# Design review: an antibody Fv against an Enterococcus DUF1643 protein

The starting design is an antibody Fv that sits, mainly through VH, on loops and adjoining helices of a DUF1643 domain-containing protein from Enterococcus.

Target sequence: MIEKKLEIVKTEIWRDSETRTHRYVFRREWESAKKDEKTGPLAVVITIRPSDIEPFTTDLTLFLIEQNIRKLGNYSGFLAVNLFSSTELTTASSYASKGTDENTMETLSTALSQKGVKTIIFAVGSVINSNTTAIEQTKTIYNLLNAKQKKMTKVLTDPNTGSWSHPLNPTCRKSWKLADIDPQLFEQLLPE

Starting design: VH: EVQLVESGAEVKKPGSSVKVSCMASGGTLSNYLVSWVRQAPGQGLEWMGGIIELAGYTNYAQKFQGRVTITADASTSTVYMELSSLRSEDTAVYYCARDSLLITSGGYYIALGVWGQGTTVTVSS VL: QSALTQPASLSGSPGQSITISCSGSSSDIGNFYDVSWYQQHPGKAPKLIIYDVSKRPSGVSDRLSGSKSGTTASLTISGLQAEDEADYYCSSELNSGYLVFGGGTKLTVL

Here is the predicted structure of the unmutated complex.
């Protein structure tokens, strides 16, 4: 006996229309085949920056996000967003000057408020400990969240050390361990 | 296909530092784990550490902690390994290696599928 | 001192099969399910020949096969040929995210 299964997947990309040098959101949903479609539950996953790969081509980071969100089992889709939306960054030193544009924060706020969002996952890695611009951007994004959204926050962690991790980190590629964010820890990570 | 080209051989005195470069052609390095693996004469392979530039990730083997620094420059598709406080025991061939994108239905697997030609570092007085 | 133990040397005759073992010796190896094997000829960089215990990259002969039982992985080379004479290393990822290599096996074809 051969089993056949069908899946319908919707993919949506938000990017700047003029230069196409910023990708703000990559959204993907499975289980959208229902006629009377119910949105969610969705995870928002925040990483550092988008790849310079074409919008609908799945890069390794997006592949790992999808595989791990599916493995968690509580979601019908995700939105991948970034601290910095530019697809043209080559070094961390350019985050402050080239990392964002006039649409970056507005599209982040819109993505975080999408109907059906259940969880907001900070998956920004160890840059939170060493890069002042990334720290400030992370704090800015967290401070955009209302009280309900803050209760939805998780951080991707290394299963052995508890350190903040990124989907590409070797210890996070096959399975995810999510931890709650202590709001007081955020204040300790960021300069006053 | 991706090729890794390392910098040339080095002769160094004890107590100095060496910095070896690894440049990719025909591909990118920034979203892959790039590892440094060394091999002393007549000895086996020894992982020193690795970097994923896009992730802001570095990790070093405990043996080299404090002496090794691995950095990347995505604009030139180059990764660097610097080893300080050199001793005669650091005489070895130093390889850079990038993981292969080995994605299957069971997930992603880390395996070093692309290797540089190796850089000989000799530490002698 | 490696967390992965291999025999230092093995030999075989052309046409025979030989098996190289790789045993985990540390609890840091985790479930030992992502073992890779590398072949290294003298003066050359290592070459990936097996990943994920038993899978071959494109271009690697089907005479090379991998398997695992418990914390011991095995590389089997069937129909030995002169070009199989090389050093062989197993590798695995530790729970800490470090990679480790076995001590290596020198295979001689007599």
């Amino acid at each position: 006996m051969i089993e056949k299964k069908l899946e319908i997947v919707k993919t949506e990309i938000w990017r700047d229309s003029e230069t196409r040098t910023h990708r703000y959101v990559f959204r993907r949903e499975w289980e959208s085949a229902k006629k009377d479609e119910k949105t969610g539950p969705l995870a928002v996953v925040i990483t550092i920056r988008p790849s310079d790969i074409e919008p609908f081509t799945t890069d390794l980071t997006l592949f790992l996000i999808e595989q791990n969100i599916r493995k968690l089992g509580n979601y019908s889709g995700f939105l991948a967003v970034n601290l910095f939306s530019s697809t043209e960054l080559t070094t961390a030193s350019s985050y402050a000057s080239k990392g964002t544009d006039e649409n970056t924060m507005e599209t982040l706020s819109t993505a975080l408020s999408q109907k059906g969002v259940k969880t907001i996952i900070f998956a920004v890695g160890s840059v939170i400990n060493s890069n002042t611009t990334a720290i400030e951007q992370t704090k800015t994004i967290y401070n955009l969240l209302n009280a309900k959204q803050k209760k939805m926050t998780k951080v991707l962690t290394d299963p052995n050390t508890g350190s903040w991790s990124h989907p590409l980190n070797p210890t996070c590629r096959k399975s995810w361990k999510l931890a709650d964010i202590d709001p007081q820890l955020f204040e300790q990570l960021l300069p006053e | 296909e991706v090729q890794l080209v390392e910098s040339g051989a080095e002769v160094k005195k004890p107590g100095s530092s060496v910095k070896v470069s690894c440049m990719a052609s025909g591909g990118t390095l920034s979203n892959y784990l790039v590892s440094w693996v060394r091999q002393a004469p007549g000895q086996g392979l020894e992982w020193m550490g690795g970097i994923i530039e896009l992730a802001g990730y570095t990790n070093y083997a405990q043996k080299f902690q404090g002496r090794v620094t691995i950095t990347a420059d995505a604009s030139t598709s180059t990764v660097y390994m610097e080893l300080s406080s050199l001793r005669s025991e650091d005489t070895a061939v130093y390889y850079c290696a990038r993981d292969s994108l080995l994605i299957t239905s069971g997930g992603y697997y880390i395996a070093l599928g692309v290797w540089g030609q190796g850089t000989t570092v000799t530490v002698s007085s | 001192q490696s967390a992965l133990t291999q025999p230092a040397s093995l030999s075989g005759s052309p046409g025979q099969s030989i098996t190289i073992s790789c045993s985990g010796s540390s609890s840091d190896i985790g479930n030992f399910y992502d073992v890779s094997w590398y072949q290294q000829h003298p003066g050359k960089a290592p070459k990936l020949i097996i990943y994920d215990v038993s899978k071959r990259p494109s271009g690697v002969s089907d005479r090379l096969s991998g398997s695992k039982s418990g914390t011991t992985a095995s590389l089997t080379i069937s129909g030995l040929q002169a070009e199989d004479e090389a050093d062989y290393y197993c590798s695995s990822e530790l729970n800490s995210g470090y990679l480790v290599f076995g001590g290596g096996t020198k295979l001689t074809v007599l």

All structures and outcomes here are computed, not measured. Numbering is sequential along each chain, and binder residues are marked VH or VL.

In CDR-H2, VH Ile52, Leu54 and Ala55 gather around target Leu168, while VH Tyr57 lies against target Asn169 and Pro170. CDR-H3 reaches the target helix carrying Leu60, Phe63 and Leu64. Salt bridges join VH Glu53 to target Arg49, VH Asp99 to target Arg173, and VL Asp34 to target Lys174.

## 1. VH Gly56 to Asp and VH Tyr109 to Phe

This variant ranks better than the start, and both edits are carried forward. VH Asp56 keeps the backbone hydrogen bond to target Ser126 and adds side-chain packing against target Val127. VH Phe109, lacking the hydroxyl, loses steady contact with target Lys174 in this model. The added packing may explain the gain, but neither edit is tested alone.

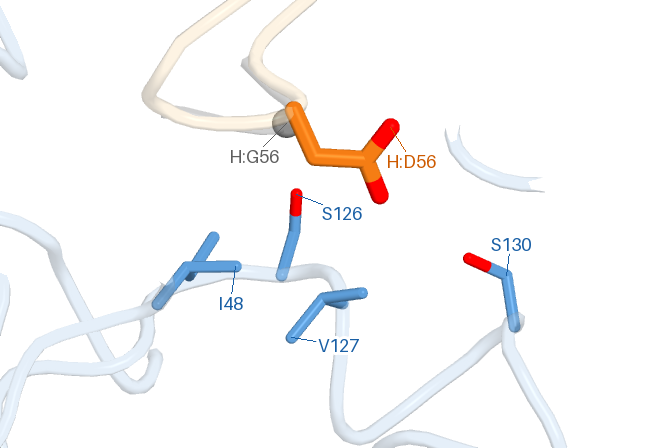
VH Gly56 to Asp, with the old residue gray, the new one orange, and target Ile48, Ser126, Val127 and Ser130 blue. Throughout, dashed lines are the polar contacts of just the one model drawn; only those that persist from model to model count as bonds in the text.

## 2. VH Ala55 to Val and VH Gly106 to Val

The two valines rank far worse than the best design so far. VH Ala55 fits against target His166 and Leu168, and VH Gly106 only grazes target Lys174. The variant cannot be placed reliably on the target. A branched side chain may crowd the alanine's site, or replacing glycine may restrict CDR-H3.

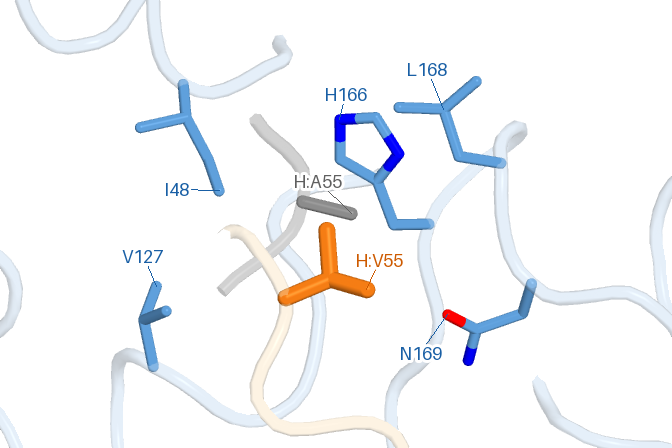
VH Ala55 to Val among target Ile48, Val127, His166 and Leu168.

## 3. VH Tyr57 to Ala

Alanine here is computed to be strongly unfavorable. The edit removes the ring that rests on target Asn169 and Pro170, and no dependable binding arrangement emerges. Aromatic faces pack well on proline, and a methyl group probably cannot replace that surface.

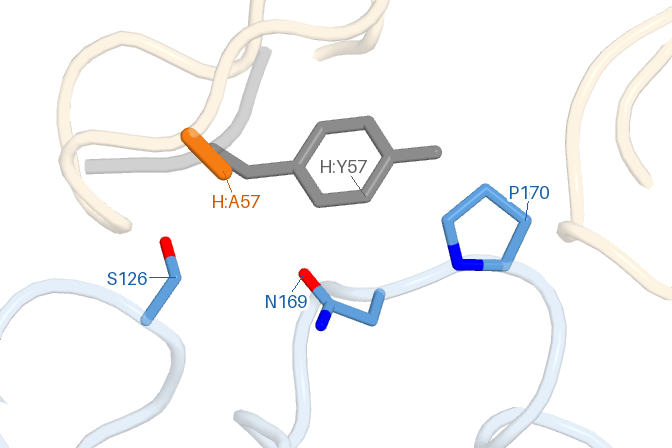
VH Tyr57 to Ala beside target Ser126, Asn169 and Pro170.

## 4. VH Asn31 to Glu and VH Ile110 to Thr

The variant is predicted to bind more tightly and becomes the best design so far. In CDR-H1, VH Asn31 only skims the target. Glutamate packs against target Asp59, Leu60 and Leu168, and hydrogen-bonds to the backbone of Leu60 and Thr61 and to the Thr61 side chain. Neighboring VH Tyr32 also gains contact with target Leu60.

A carboxylate suits the exposed backbone amides at the start of a helix, which may outweigh repulsion from target Asp59. VH Ile110 has no stable contact by this stage, and threonine only brushes target Pro170. The contacts point toward the glutamate, though the gain belongs to the pair.

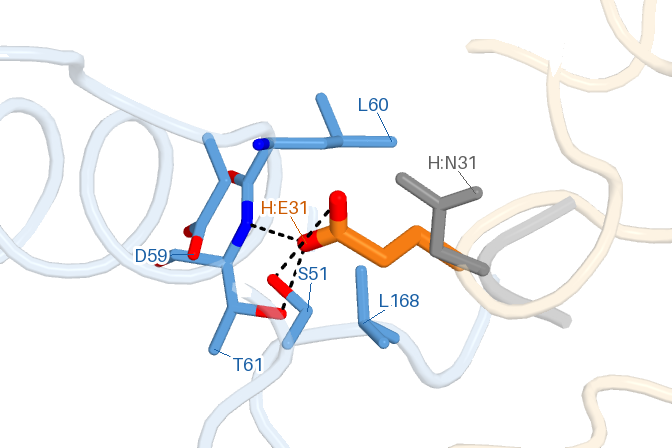
VH Asn31 to Glu with target Asp59, Leu60, Thr61 and Leu168.

## 5. VH Asp99 to Glu

Lengthening this CDR-H3 acid ranks better, and the edit is kept. Both side chains form a salt bridge with target Arg173, so the extra methylene may allow a more comfortable geometry. Elsewhere, VH Ala74 regains its starting contact with target Thr90 and VH Glu31 loses its packing on target Leu168, suggesting a small adjustment across the interface.

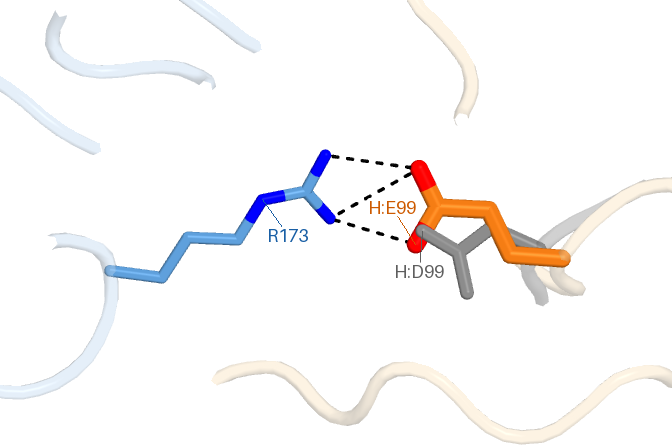
VH Asp99 to Glu next to target Arg173.

## 6. VH Phe109 to Glu and VL Tyr33 to Asp

The ranking is about the same, and the edits are not kept. In the best design so far, both rings lie against target Lys174. VH Glu109 replaces its share of that packing with a salt bridge, while VL Asp33 makes no lasting contact. The new charge pair may simply offset the lost packing.

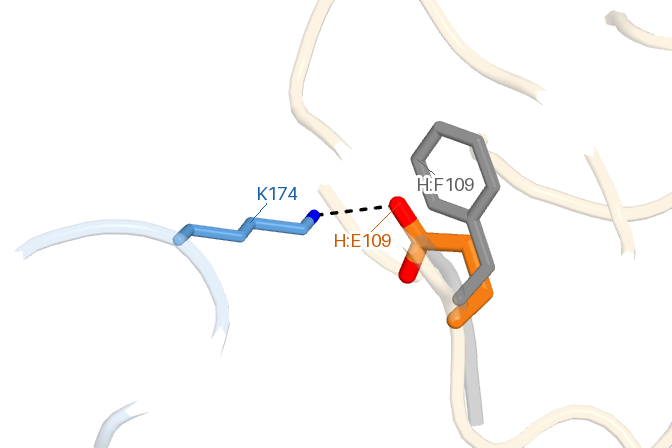
VH Phe109 to Glu next to target Lys174.

## 7. VH Glu99 to Arg and VL Glu93 to Arg

This double charge reversal is predicted to bind far more weakly. VH Glu99 pairs with target Arg173, whereas VL Glu93 has only glancing contact with target Pro170 and Thr171. With the arginines, the model finds no trustworthy pose. A lost salt bridge and repulsion from target Arg173 and Lys174 are likely causes, though the two edits cannot be separated.

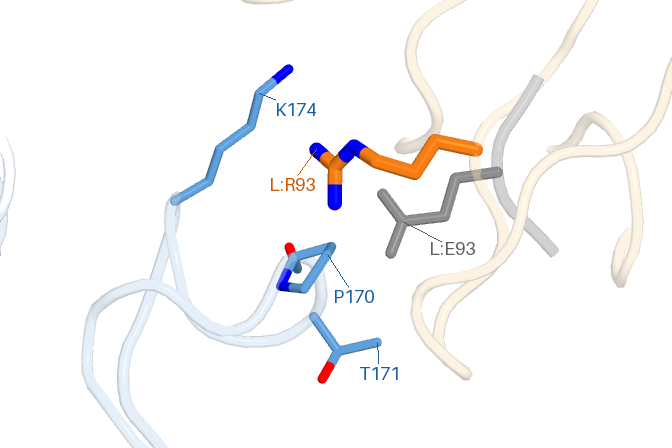
VL Glu93 to Arg near target Pro170, Thr171 and Lys174, with the variant laid onto the earlier design's pose.

## 8. VH Leu101 to Phe and VL Asn95 to Arg

Together these edits rank worse. Beforehand, VH Leu101 lightly touches target Leu60, and VL Asn95 meets target Asn160 through packing and a backbone hydrogen bond. The variant sits differently, with VH Phe101 on target Asn169 and Pro170, and VL Arg95 forming salt bridges to target Asp52 and Glu54. These contacts apparently do not make up for leaving the earlier arrangement.

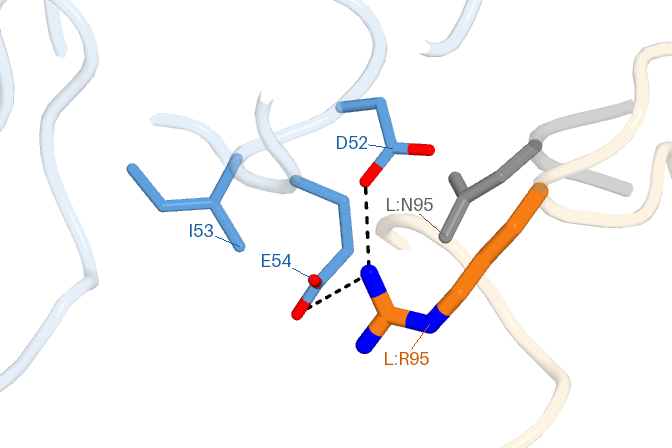
VL Asn95 to Arg near target Asp52, Ile53 and Glu54, with the old binder laid onto the new pose.

## 9. VH Tyr57 to Gly

The glycine variant ranks far worse. Packing on target Asn169 and Pro170 disappears, leaving only a faint contact with target Ser126, and VH Asp56 loses its backbone hydrogen bond to that serine. Taken with the alanine result, this suggests that the ring both supplies contact surface and steadies CDR-H2.

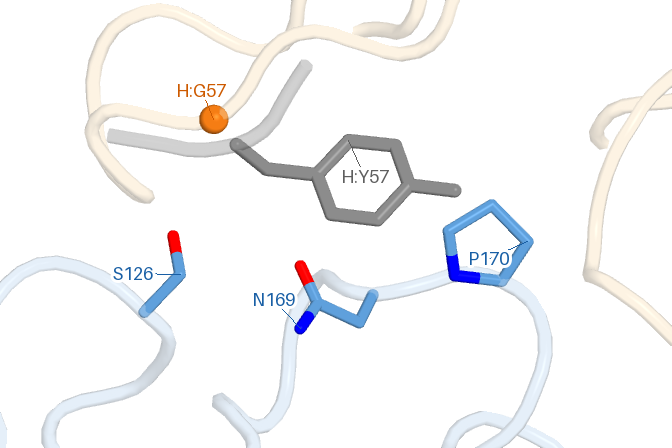
VH Tyr57 to Gly beside target Ser126, Asn169 and Pro170.

## 10. VH Ile52 to Leu and VH Ile103 to Thr

The pair is computed to be highly unfavorable. VH Ile52 rests on target Leu168 and Pro170, and VH Ile103 on target Phe63. The variant adopts another pose, putting VH Leu52 against target Leu60, Leu64 and Arg173, with VH Thr103 just reaching target Ser126. Altered branching at the first position or lost hydrophobic surface at the second could unseat the Fv.

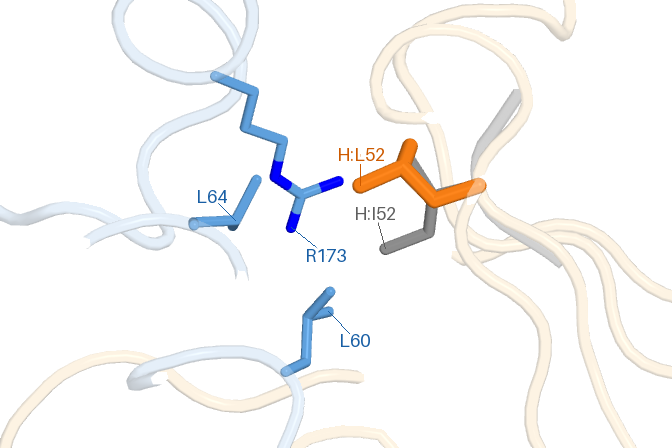
VH Ile52 to Leu near target Leu60, Leu64 and Arg173, with the old binder laid onto the new pose.

## 11. VL Asn95 to Arg

On its own, this edit leaves the ranking essentially unchanged and is not adopted. Arginine retains the backbone hydrogen bond to target Asn160 but loses the packing, while VH Leu101 settles against target Leu60. The loss in variant 8 therefore probably comes from VH Phe101 or from the combination.

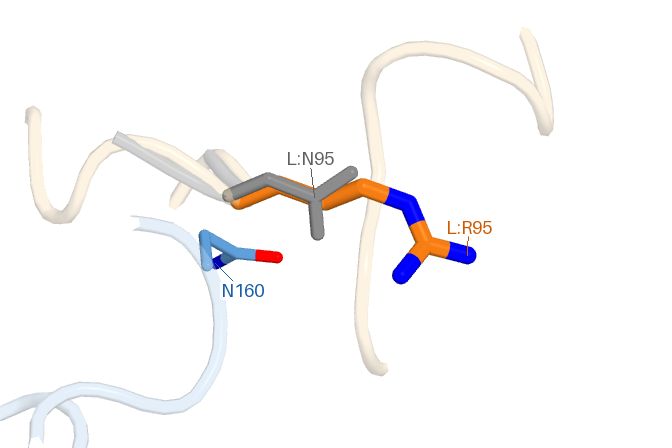
VL Asn95 to Arg next to target Asn160.

## 12. VH Tyr108 to Asp and VL Gly97 to Ile

Predicted binding is about the same, so the best design so far stands. VH Tyr108 now lies on target Leu60, a contact that aspartate gives up. VL position 97 merely grazes target Thr171 with either residue. VH Glu31 recovers packing on target Leu168 and VL Asn95 loses its hydrogen bond to target Asn160, so gains and losses may cancel.

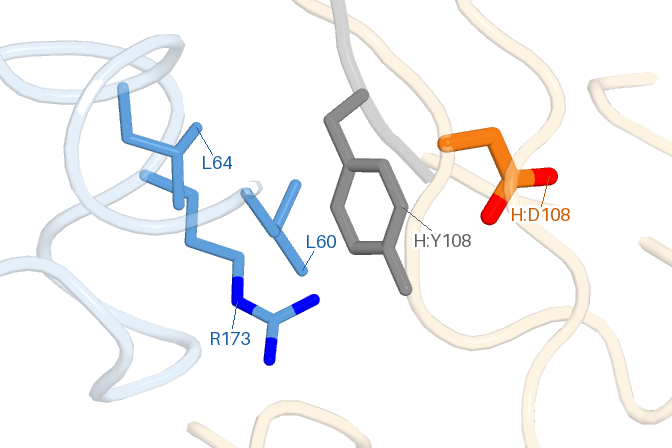
VH Tyr108 to Asp with target Leu60, Leu64 and Arg173.

## 13. VH Leu33 to Phe and VH Tyr108 to Ser

This variant is computed to be roughly neutral and is set aside. VH Leu33 hardly reaches target Arg173, whereas phenylalanine packs against target Pro170, as VH Phe109 now does too. VH Ser108 loses the contact with target Leu60. The tyrosine looks replaceable, although a partner edit could be compensating both here and in variant 12.

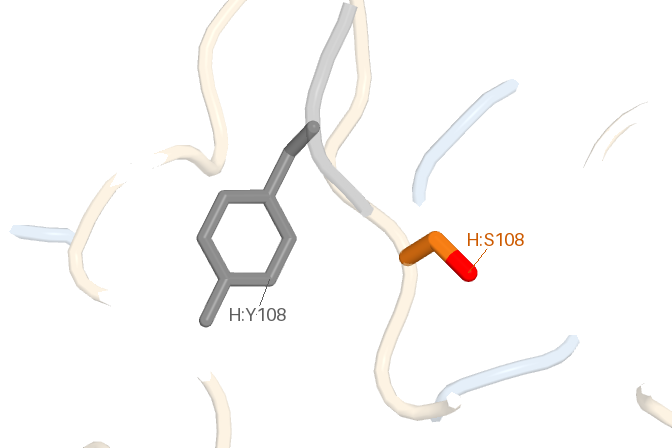
VH Tyr108 to Ser, with the old binder laid onto the new pose and no target residue close enough to draw.

## 14. VH Leu54 to Phe and VH Asp56 to Thr

With these edits the Fv is predicted to bind more weakly. VH Leu54 fits among target Arg49, Ser51 and Leu168, and VH Asp56 engages target Ser126 and Val127. In the variant the pose shifts: VH Phe54 lies on target Arg173 and Lys174, VH Thr56 brushes target Phe63, and VH Glu31 loses its hydrogen bond to the target Leu60 backbone. The ring may be too bulky for the leucine's site, or threonine may strain the loop.

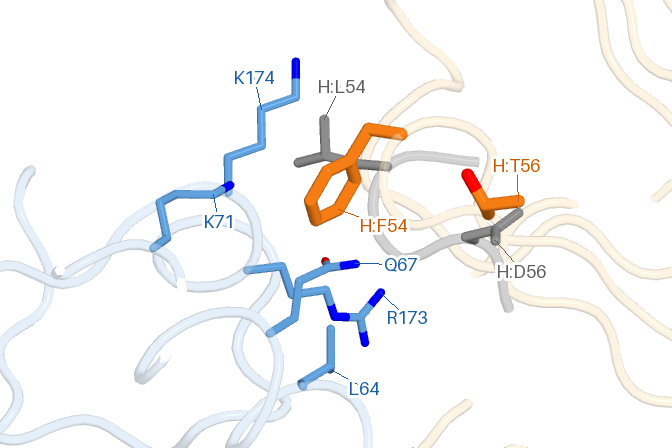
VH Leu54 to Phe and VH Asp56 to Thr with target Leu64, Gln67, Lys71, Arg173 and Lys174, the old binder laid onto the new pose.

## The final design

Variant 5 is the best overall and ranks far better than the start. It carries VH Asn31 to Glu, Gly56 to Asp, Asp99 to Glu, Tyr109 to Phe and Ile110 to Thr. VL is unchanged, and the interface is predicted with confidence.

Final design: VH: EVQLVESGAEVKKPGSSVKVSCMASGGTLSEYLVSWVRQAPGQGLEWMGGIIELADYTNYAQKFQGRVTITADASTSTVYMELSSLRSEDTAVYYCARESLLITSGGYFTALGVWGQGTTVTVSS VL: QSALTQPASLSGSPGQSITISCSGSSSDIGNFYDVSWYQQHPGKAPKLIIYDVSKRPSGVSDRLSGSKSGTTASLTISGLQAEDEADYYCSSELNSGYLVFGGGTKLTVL

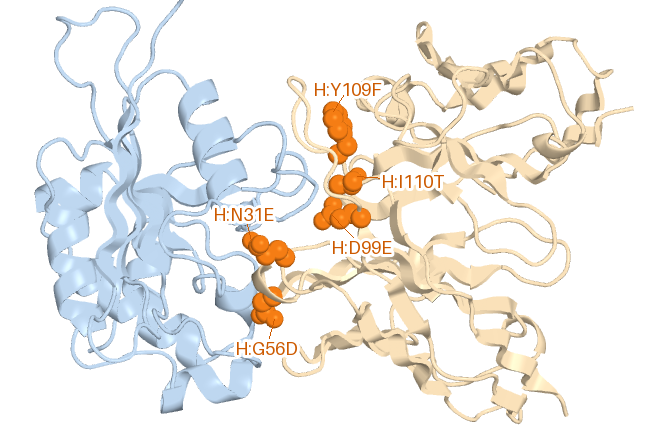
The final complex, with the target pale blue, the binder pale orange, and side chains that differ from the start as orange spheres.

## What this target wants from a binder

The predictions favor a close hydrophobic fit around target Leu168 and Pro170, supplied by aliphatic VH Ile52 and Leu54, small VH Ala55 and aromatic VH Tyr57. Evidence is firmest for the tyrosine, since the others change only in paired edits. VH Asp56 extends this patch to target Ser126 and Val127, and hydrophobic VH Ile103 covers target Phe63.

Around that core, they favor acids: VH Glu31 at target Leu60 and Thr61, and VH Glu99, in preference to aspartate, at target Arg173. The salt bridges from VH Glu53 to target Arg49 and VL Asp34 to target Lys174 persist but are untested. VH positions 108 and 109 and VL position 95 appear more tolerant.

The computed results argue against stripping the ring from VH Tyr57 and, less conclusively, against enlarging or reshaping the CDR-H2 core, adding bulk at VH position 101, making VH position 103 polar, or placing positive charge near target Arg173 and Lys174.